# Mutations in a nanobody directed at a cytochrome b5 domain protein

The target was the cytochrome b5 heme-binding domain-containing protein from Eutheria.

Target sequence: MLHMGRAVELILDQEEDQPIYMAVKGVVFDVTSGKEFYGRGAPYNALTGKDSTRGVAKMSLDPADLTHDTTGLTAEELESLDDVFTKVYKAKYPIVGYTARRILNEDGSPNLDFKPEDQPHFDIKDEF

Starting nanobody (VHH), numbered sequentially along the chain: QWQLVESGGGLVQAGGSLRLSCTASGFTISRYALGWYRQTAGNEREWVAFISGGGTTVYADSVEGRFTISRDNAKNTVYLQMNSLKPEDTAVYYCAAHRYLGGVDEEYSYWGQGTPVTVSS

Predicted complex (target, then binder):
């Protein structure tokens, strides 16, 4: 239960055999099973260790787009973000937490509008 | 109904160059991320080069500086310029169009049938 709503610090880890994390829409995914795409020297590595919402939405690996900021995104880009979030990230990778920006208000108080994401296809680590 | 068709493969001497082309029909590549992959017999397919929808390119370490991926959305075509070829580059080369940046599943990607490249020493 305490896993729900937990802020997860995203850390760039350069050691082999460590989990690979990335965030999309403030949701932190464990993408380790996709290390052929997200690992060091792999095509999507630039998205890891951070909230890459903008890059995912824009289909962009430009360094300026490797951020959570969705300001100025078109309706088409926002629709693409929702599609990839659901069909790729939620479908394929377990959620391990949420970014502080999604869980907390700027003053550090709990965001009372926060709602966890549903992943019926994965075991939640507190289900045992 | 949809296809990706690679061309431009063949036999070339080490140190030589080839330009691979991959043309899509039945869909437009403009909203897709595009990649080149290669495979030798008995081995897993290896990623070679990637170009995002916005034009950012990324390369595998083994080809960086020698290969260049580019796209021409008007011709519905992606290219791989291969320079300074080595015998280790011998493989069947496949292009792919990925609907989503983070996905390579067959469900969200189109794959070509491949074009063989042989680099002789």
């Amino acid at each position: 239960m305490l896993h729900m709503g937990r802020a997860v610090e995203l850390i760039l880890d350069q050691e082999e055999d460590q989990p690979i994390y990335m965030a999309v829409k403030g949701v932190v995914f464990d993408v380790t099973s996709g290390k052929e795409f997200y690992g060091r020297g792999a095509p999507y590595n630039a998205l890891t260790g951070k909230d890459s919402t903008r890059g995912v939405a824009k289909m962009s690996l430009d360094p300026a787009d490797l951020t959570h900021d969705t300001t100025g995104l078109t309706a088409e880009e926002l629709e693409s973000l929702d599609d990839v979030f659901t069909k790729v990230y939620k479908a394929k990778y377990p959620i391990v937490g949420y970014t502080a920006r999604r869980i907390l208000n700027e003053d550090g108080s709990p965001n009372l509008d926060f709602k966890p994401e549903d992943q019926p296809h994965f075991d939640i680590k507190d289900e045992f | 109904q949809w296809q990706l068709v690679e061309s431009g493969g063949g036999l070339v001497q080490a140190g030589g160059s080839l330009r691979l082309s991959c043309t899509a029909s039945g869909f437009t590549i403009s909203r897709y991320a595009l990649g080149w992959y290669r495979q030798t017999a008995g081995n897993e397919r290896e990623w070679v080069a990637f170009i995002s929808g916005g034009g950012t390119t990324v390369y595998a370490d083994s080809v960086e500086g020698r290969f260049t991926i580019s796209r021409d959305n008007a011709k519905n075509t992606v290219y791989l310029q291969m320079n300074s070829l080595k015998p280790e580059d011998t493989a069947v080369y496949y292009c792919a169009a990925h609907r989503y940046l983070g996905g390579v599943d067959e469900e969200y990607s189109y794959w070509g049938q491949g074009t063989p490249v042989t680099v002789s020493s």

All structures and binding outcomes described here were predicted by computation, and none was measured.

## Trial 1: G102R

G102R, in the binder's CDR3, made the modelled interaction much weaker than that of the starting design, which remained the running best. The glycine backbone had hydrogen-bonded to target Y38. With arginine, the binder could not be placed reliably, perhaps because the site had no room for a long, charged side chain.

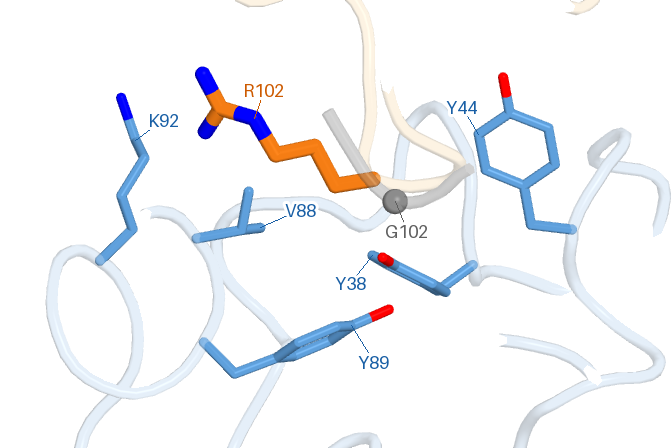
G102R near target Y38, Y44 and Y89, with the old residue in gray, the new side chain in orange and target residues in blue. Dashes in these pictures mark polar contacts in a single prediction; the discussion ignores those that don't recur across predictions.

## Trial 2: G103L

The modelled interaction weakened with G103L, one position further along CDR3, and the mutation was dropped. Glycine had only grazed target Y44 and V88. Leucine lay against target V88 and K92, but binder L101 lost its backbone hydrogen bond to target Y44, suggesting that the added bulk displaced the loop.

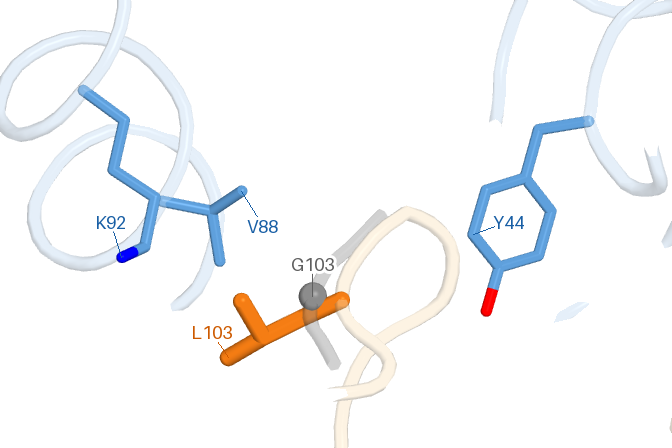
G103L beside target Y44, V88 and K92.

## Trial 3: S52A and R99K

Together, S52A in CDR2 and R99K in CDR3 strengthened the modelled interaction, and both were carried forward. Binder position 52 exchanged a hydrogen bond to the backbone of target M59 for packing against target S60 and L61. Binder K99, like the arginine, only brushed M59. The visible change was thus at position 52, although neither mutation was tested alone.

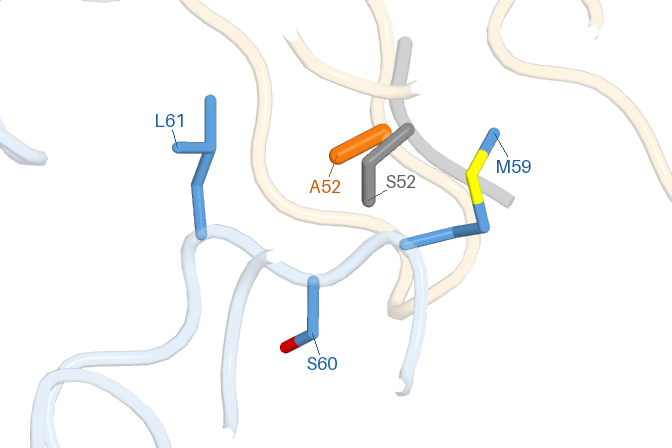
S52A with target M59, S60 and L61.

## Trial 4: G103S

G103S gave a stronger modelled interaction and joined the running best. Where glycine had made only marginal contact, serine rested against target V88 and formed a hydrogen bond through its backbone to target Y44. Given the leucine result, this CDR3 position appeared to have space for a small side chain only.

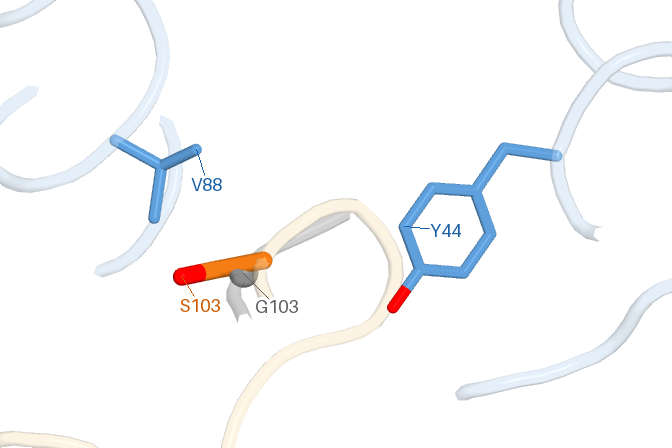
G103S next to target Y44 and V88.

## Trial 5: A33N, G53A and G54A

With A33N in CDR1 and G53A and G54A in CDR2, the modelled interaction grew stronger, and all three were kept. Binder N33 and A53 both settled against target M59. The backbone-to-backbone hydrogen bond with M59 passed from binder position 53 to A54, which also met target S60, while binder A52 loosened its contacts with target S60 and L61. Replacing the glycines may also have stiffened CDR2, but individual contributions could not be separated.

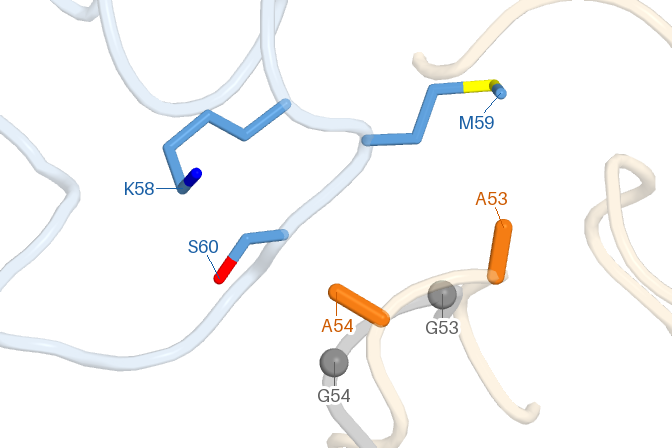
G53A and G54A alongside target K58, M59 and S60.

## Trial 6: F50M, L101I and G102V

Combining F50M in CDR2 with L101I and G102V in CDR3 greatly weakened the modelled interaction, so none was retained. Binder M50 kept target P43 and Y44 but lost L61. Binder I101 gained a backbone hydrogen bond to target Y44 while giving up leucine's packing with Y44 and L47. Binder V102 pressed against target Y44 and Y89 and lacked the bond to Y38. Adjacent β-branched residues may have fitted the loop poorly.

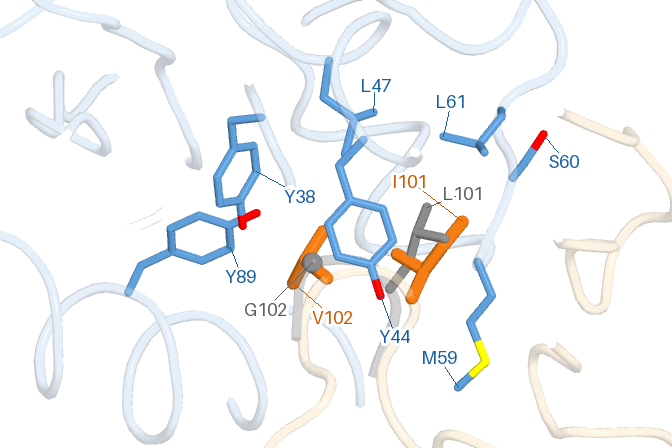
L101I and G102V among target Y38, Y44, L47, M59, L61 and Y89.

## Trial 7: R31S

R31S in CDR1 left the modelled interaction about the same and was not adopted. Binder R31 had formed a salt bridge with target E76 in the starting design, but in the running best it only skimmed target E76 and M59. Serine kept a faint contact with M59, and binder A52 regained target L61. The arginine apparently contributed little by this stage.

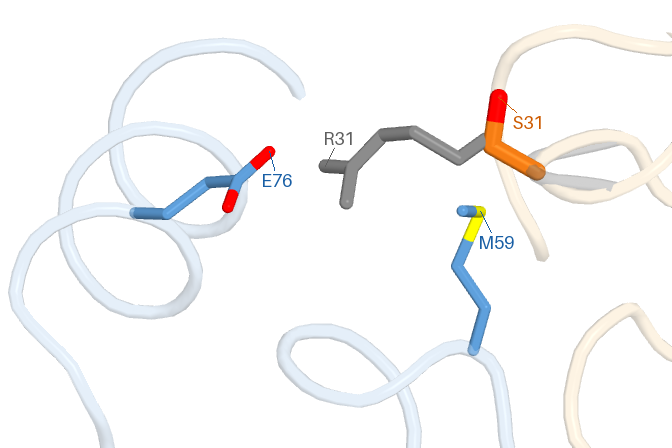
R31S with target M59 and E76.

## Trial 8: Y100K, L101I and G102M

The CDR3 mutations Y100K, L101I and G102M produced a far weaker modelled interaction and were discarded. Binder Y100 had hydrogen-bonded to target D83 and lain across V84 and V88, binder L101 had filled a largely hydrophobic patch, and binder G102 had bonded to target Y38. No dependable arrangement of the mutant complex emerged, so the loss could not be traced to particular contacts.

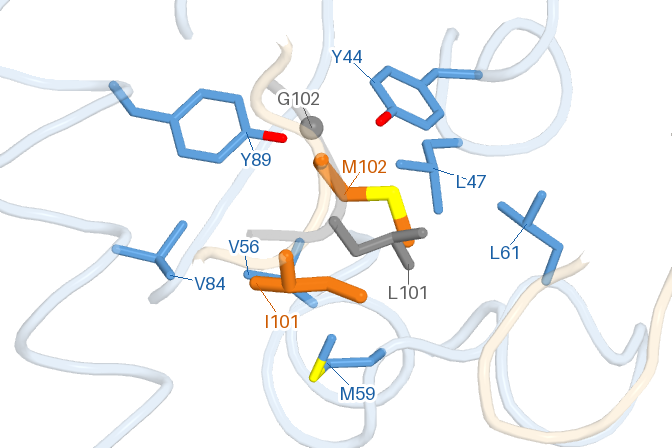
L101I and G102M near target Y44, L47, V56, M59 and Y89.

## Trial 9: G102S

On its own, G102S weakened the modelled interaction sharply, and the running best stood. Serine contacted target Y44 and hydrogen-bonded to target Y89, but the backbone bond to Y38 disappeared. Binder L101 traded its packing against target Y44 and S60 for a backbone bond to Y44, binder S103 lost its own bond to Y44, and binder K99 approached the like-charged target K87. Even a small side chain here seemed to rearrange CDR3.

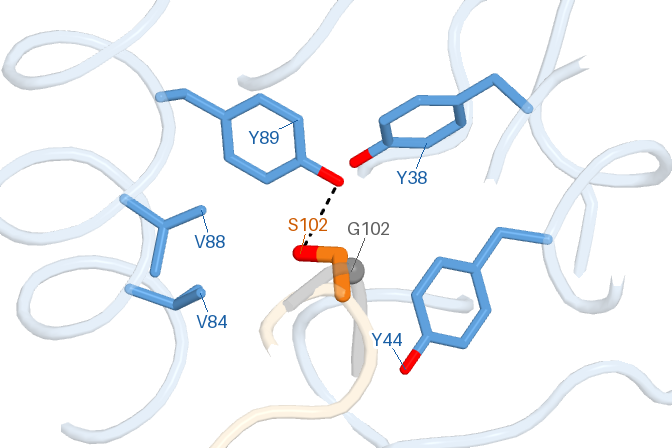
G102S amid target Y38, Y44 and Y89.

## Trial 10: L101H

The modelled interaction was essentially unchanged by L101H, so leucine was retained. Histidine preserved this CDR3 position's contacts with target Y44, L47, M59, S60 and L61, reached V56 and hydrogen-bonded to the S60 backbone. Among other shifts, binder N33 and Y100 gained hydrogen bonds to target Y44 and K87, respectively, while N33 left target M59 and binder V104 left Y44. The cost of burying a more polar ring may have offset the gains.

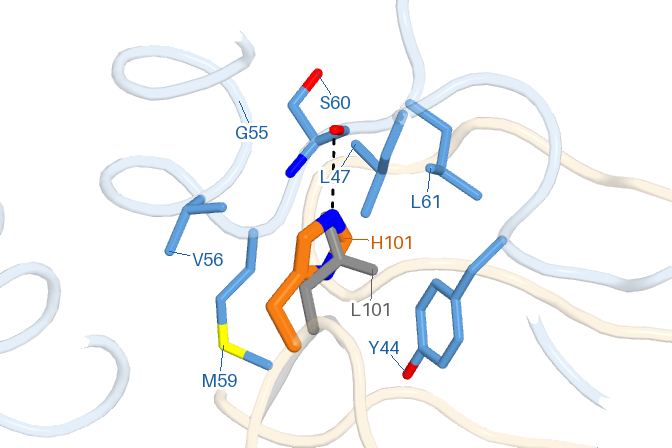
L101H with target Y44, L47, V56, M59, S60 and L61.

## Trial 11: G102F and S103N

Pairing G102F with S103N in CDR3 made the modelled interaction much weaker, and both were dropped. Phenylalanine reached target Y44, L47, V56, V84 and Y89, and asparagine stayed against target V88. However, the backbone bonds from these positions to target Y38 and Y44 were lost, and binder L101 took over the Y44 bond while leaving target L47. Extensive hydrophobic contact apparently could not compensate for a shifted loop.

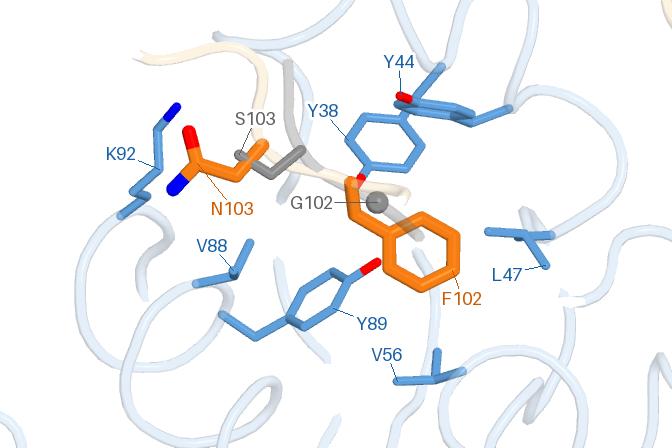
G102F and S103N among target Y38, Y44, L47, V56, V88 and Y89.

## Trial 12: T56L

T56L in CDR2 weakened the modelled interaction and was not kept. Threonine had both touched target L61 and hydrogen-bonded to the backbone of target D62, whereas leucine maintained only the L61 contact. Binder A52 and V58 also closed in on L61, but the missing hydroxyl probably mattered more than this extra packing.

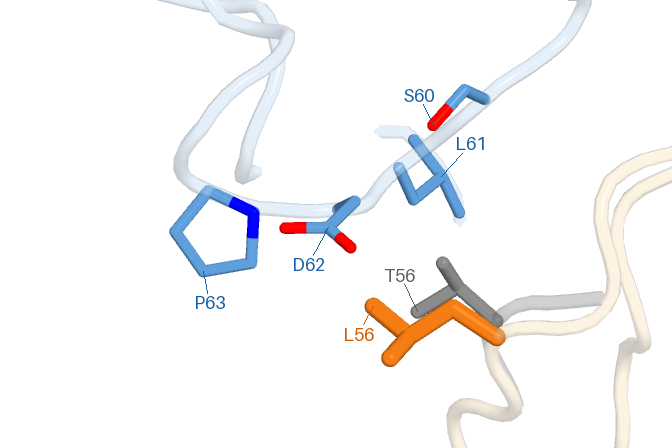
T56L beside target L61, D62 and P63.

## Trial 13: A52F and T56V

The CDR2 pair A52F and T56V left the modelled interaction far weaker, and neither was carried forward. Phenylalanine extended to target P43, Y44 and L61 from a position that had made only light contact, and valine kept L61 without the bond to target D62. Binder F50 lost target Y44 and binder N33 lost target M59, while binder Y37 and W47 met target F37. The large ring may have tilted the binder, though its effect was not isolated.

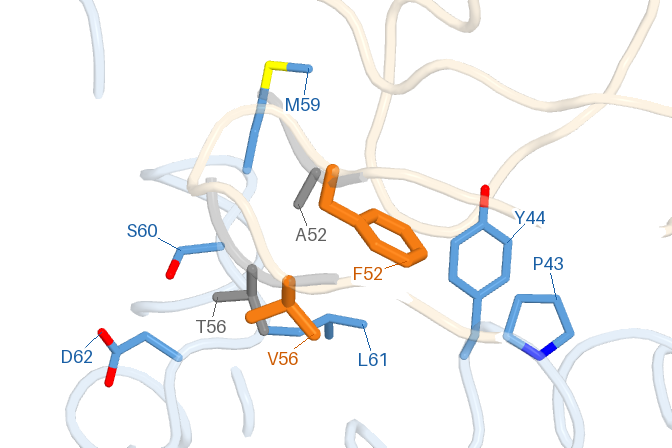
A52F and T56V with target P43, Y44, L61 and D62.

## Trial 14: N33G, A52N and A53G

When N33G in CDR1 was combined with A52N and A53G in CDR2, the modelled interaction became much weaker, and the set was rejected. Both glycines gave up packing against target M59, and binder N52 made only glancing contacts. Binder A54 lost its backbone bond to M59 and its contact with target S60, and binder F50 parted from target P43. Small side chains around M59 probably helped to seat CDR2.

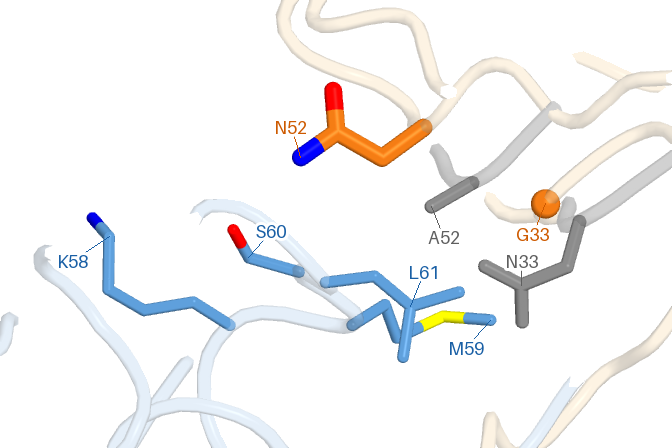
A52N and N33G near target K58, M59, S60 and L61.

## Trial 15: T56F

T56F yielded a weaker modelled interaction, leaving the running best in place. The ring spread over target L61, D62 and P63 but could not reproduce threonine's hydrogen bond to the D62 backbone. As with leucine, more nonpolar surface seemed a poor exchange for that bond.

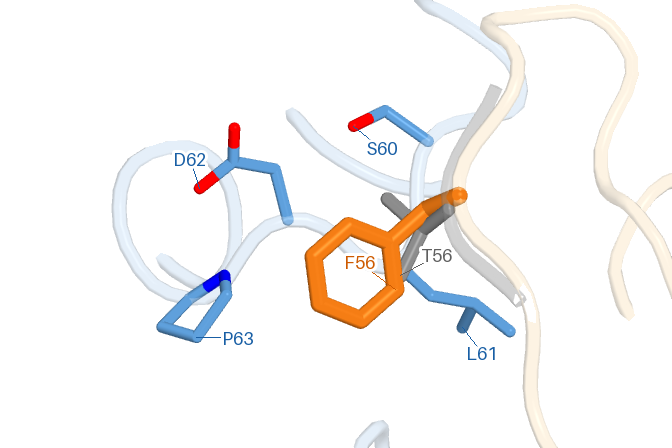
T56F alongside target L61, D62 and P63.

## Trial 16: F50Y and G102S

F50Y in CDR2 with G102S in CDR3 greatly weakened the modelled interaction, and both were set aside. Tyrosine kept the contacts of binder F50. Serine again hydrogen-bonded to target Y89 and this time preserved the backbone bond to target Y38. Yet binder L101 again lost packing with target Y44 and S60, and binder N33 lost target M59. Disturbance of the neighboring leucine therefore explained the two serine results better than loss of the Y38 bond did.

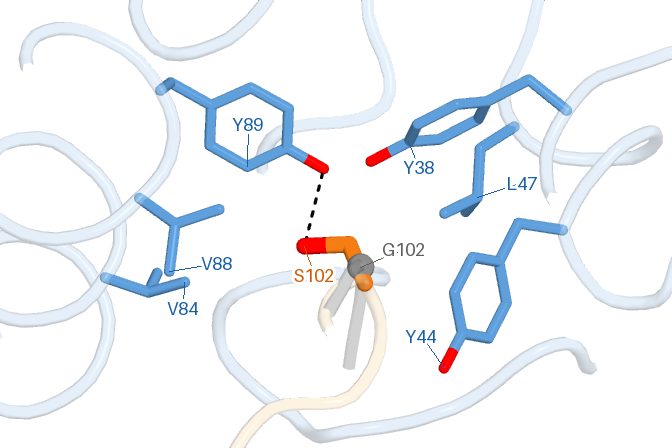
G102S with target Y38, Y44, L47 and Y89.

## Trial 17: V58L and V104I

The modelled interaction was weaker with V58L in CDR2 and V104I in CDR3, so both valines stayed. Binder L58 turned light contacts with target P43 and L61 into closer packing, and binder A52 also met L61. Binder I104 kept target F37 but lost Y44, and binder N33 lost target M59. These losses may have outweighed the gains, but neither mutation could be singled out.

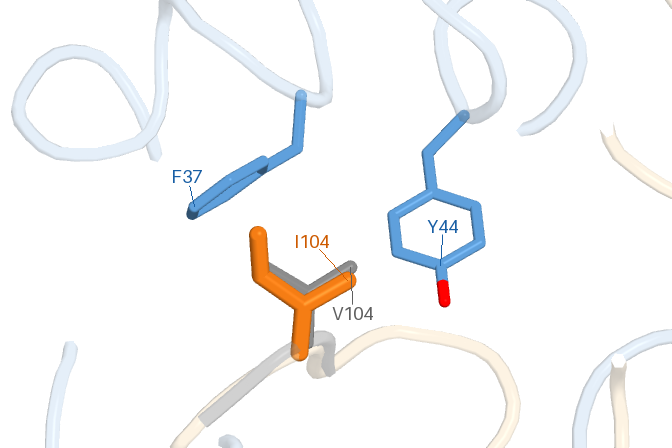
V104I next to target F37 and Y44.

## Final design and the target's preferences

The best design overall arose in trial 5 and carried A33N, S52A, G53A, G54A, R99K and G103S. Its modelled interaction was much stronger than that of the starting nanobody, and its interface was predicted with confidence.

Final sequence: QWQLVESGGGLVQAGGSLRLSCTASGFTISRYNLGWYRQTAGNEREWVAFIAAAGTTVYADSVEGRFTISRDNAKNTVYLQMNSLKPEDTAVYYCAAHKYLGSVDEEYSYWGQGTPVTVSS

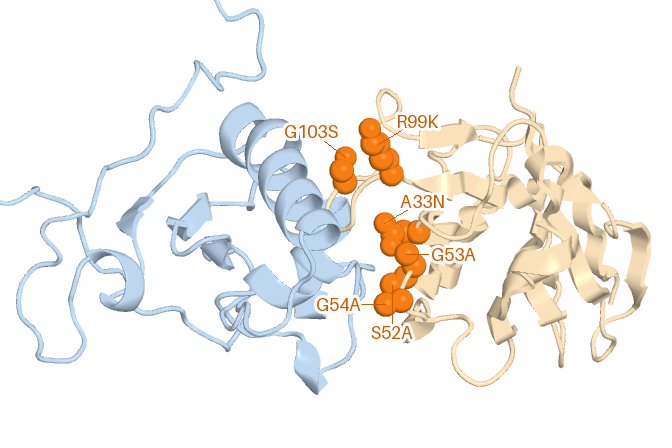
The final complex, with the target in pale blue, the binder in pale orange and side chains that differ from the start as orange spheres.

The predictions favored a CDR3 fitted closely against target Y38 and Y44, with glycine at binder position 102, a small serine at 103, and leucine or, about equally, histidine at 101. Around this core, binder Y100 engaged target D83, V84 and V88, binder V104 covered target F37 and Y44, binder D105 formed a salt bridge with target K92, and binder Y108 met target K87. Binder W47 and F50 supplied aromatic contacts around target P43. None of these surrounding positions was tested alone.

Along target M59 to D62, the predictions favored compact binder residues: alanines at 52 to 54 with asparagine at 33, supported only in combinations, and a hydrogen-bonding threonine at 56. They disfavored every replacement tried at binder G102, bulk at 103, nonpolar substitutes at 56 and, less certainly, larger residues at 52. Added contact generally did not improve predicted binding when it cost existing hydrogen bonds to or from the backbone, or disturbed packing around target Y44 and M59.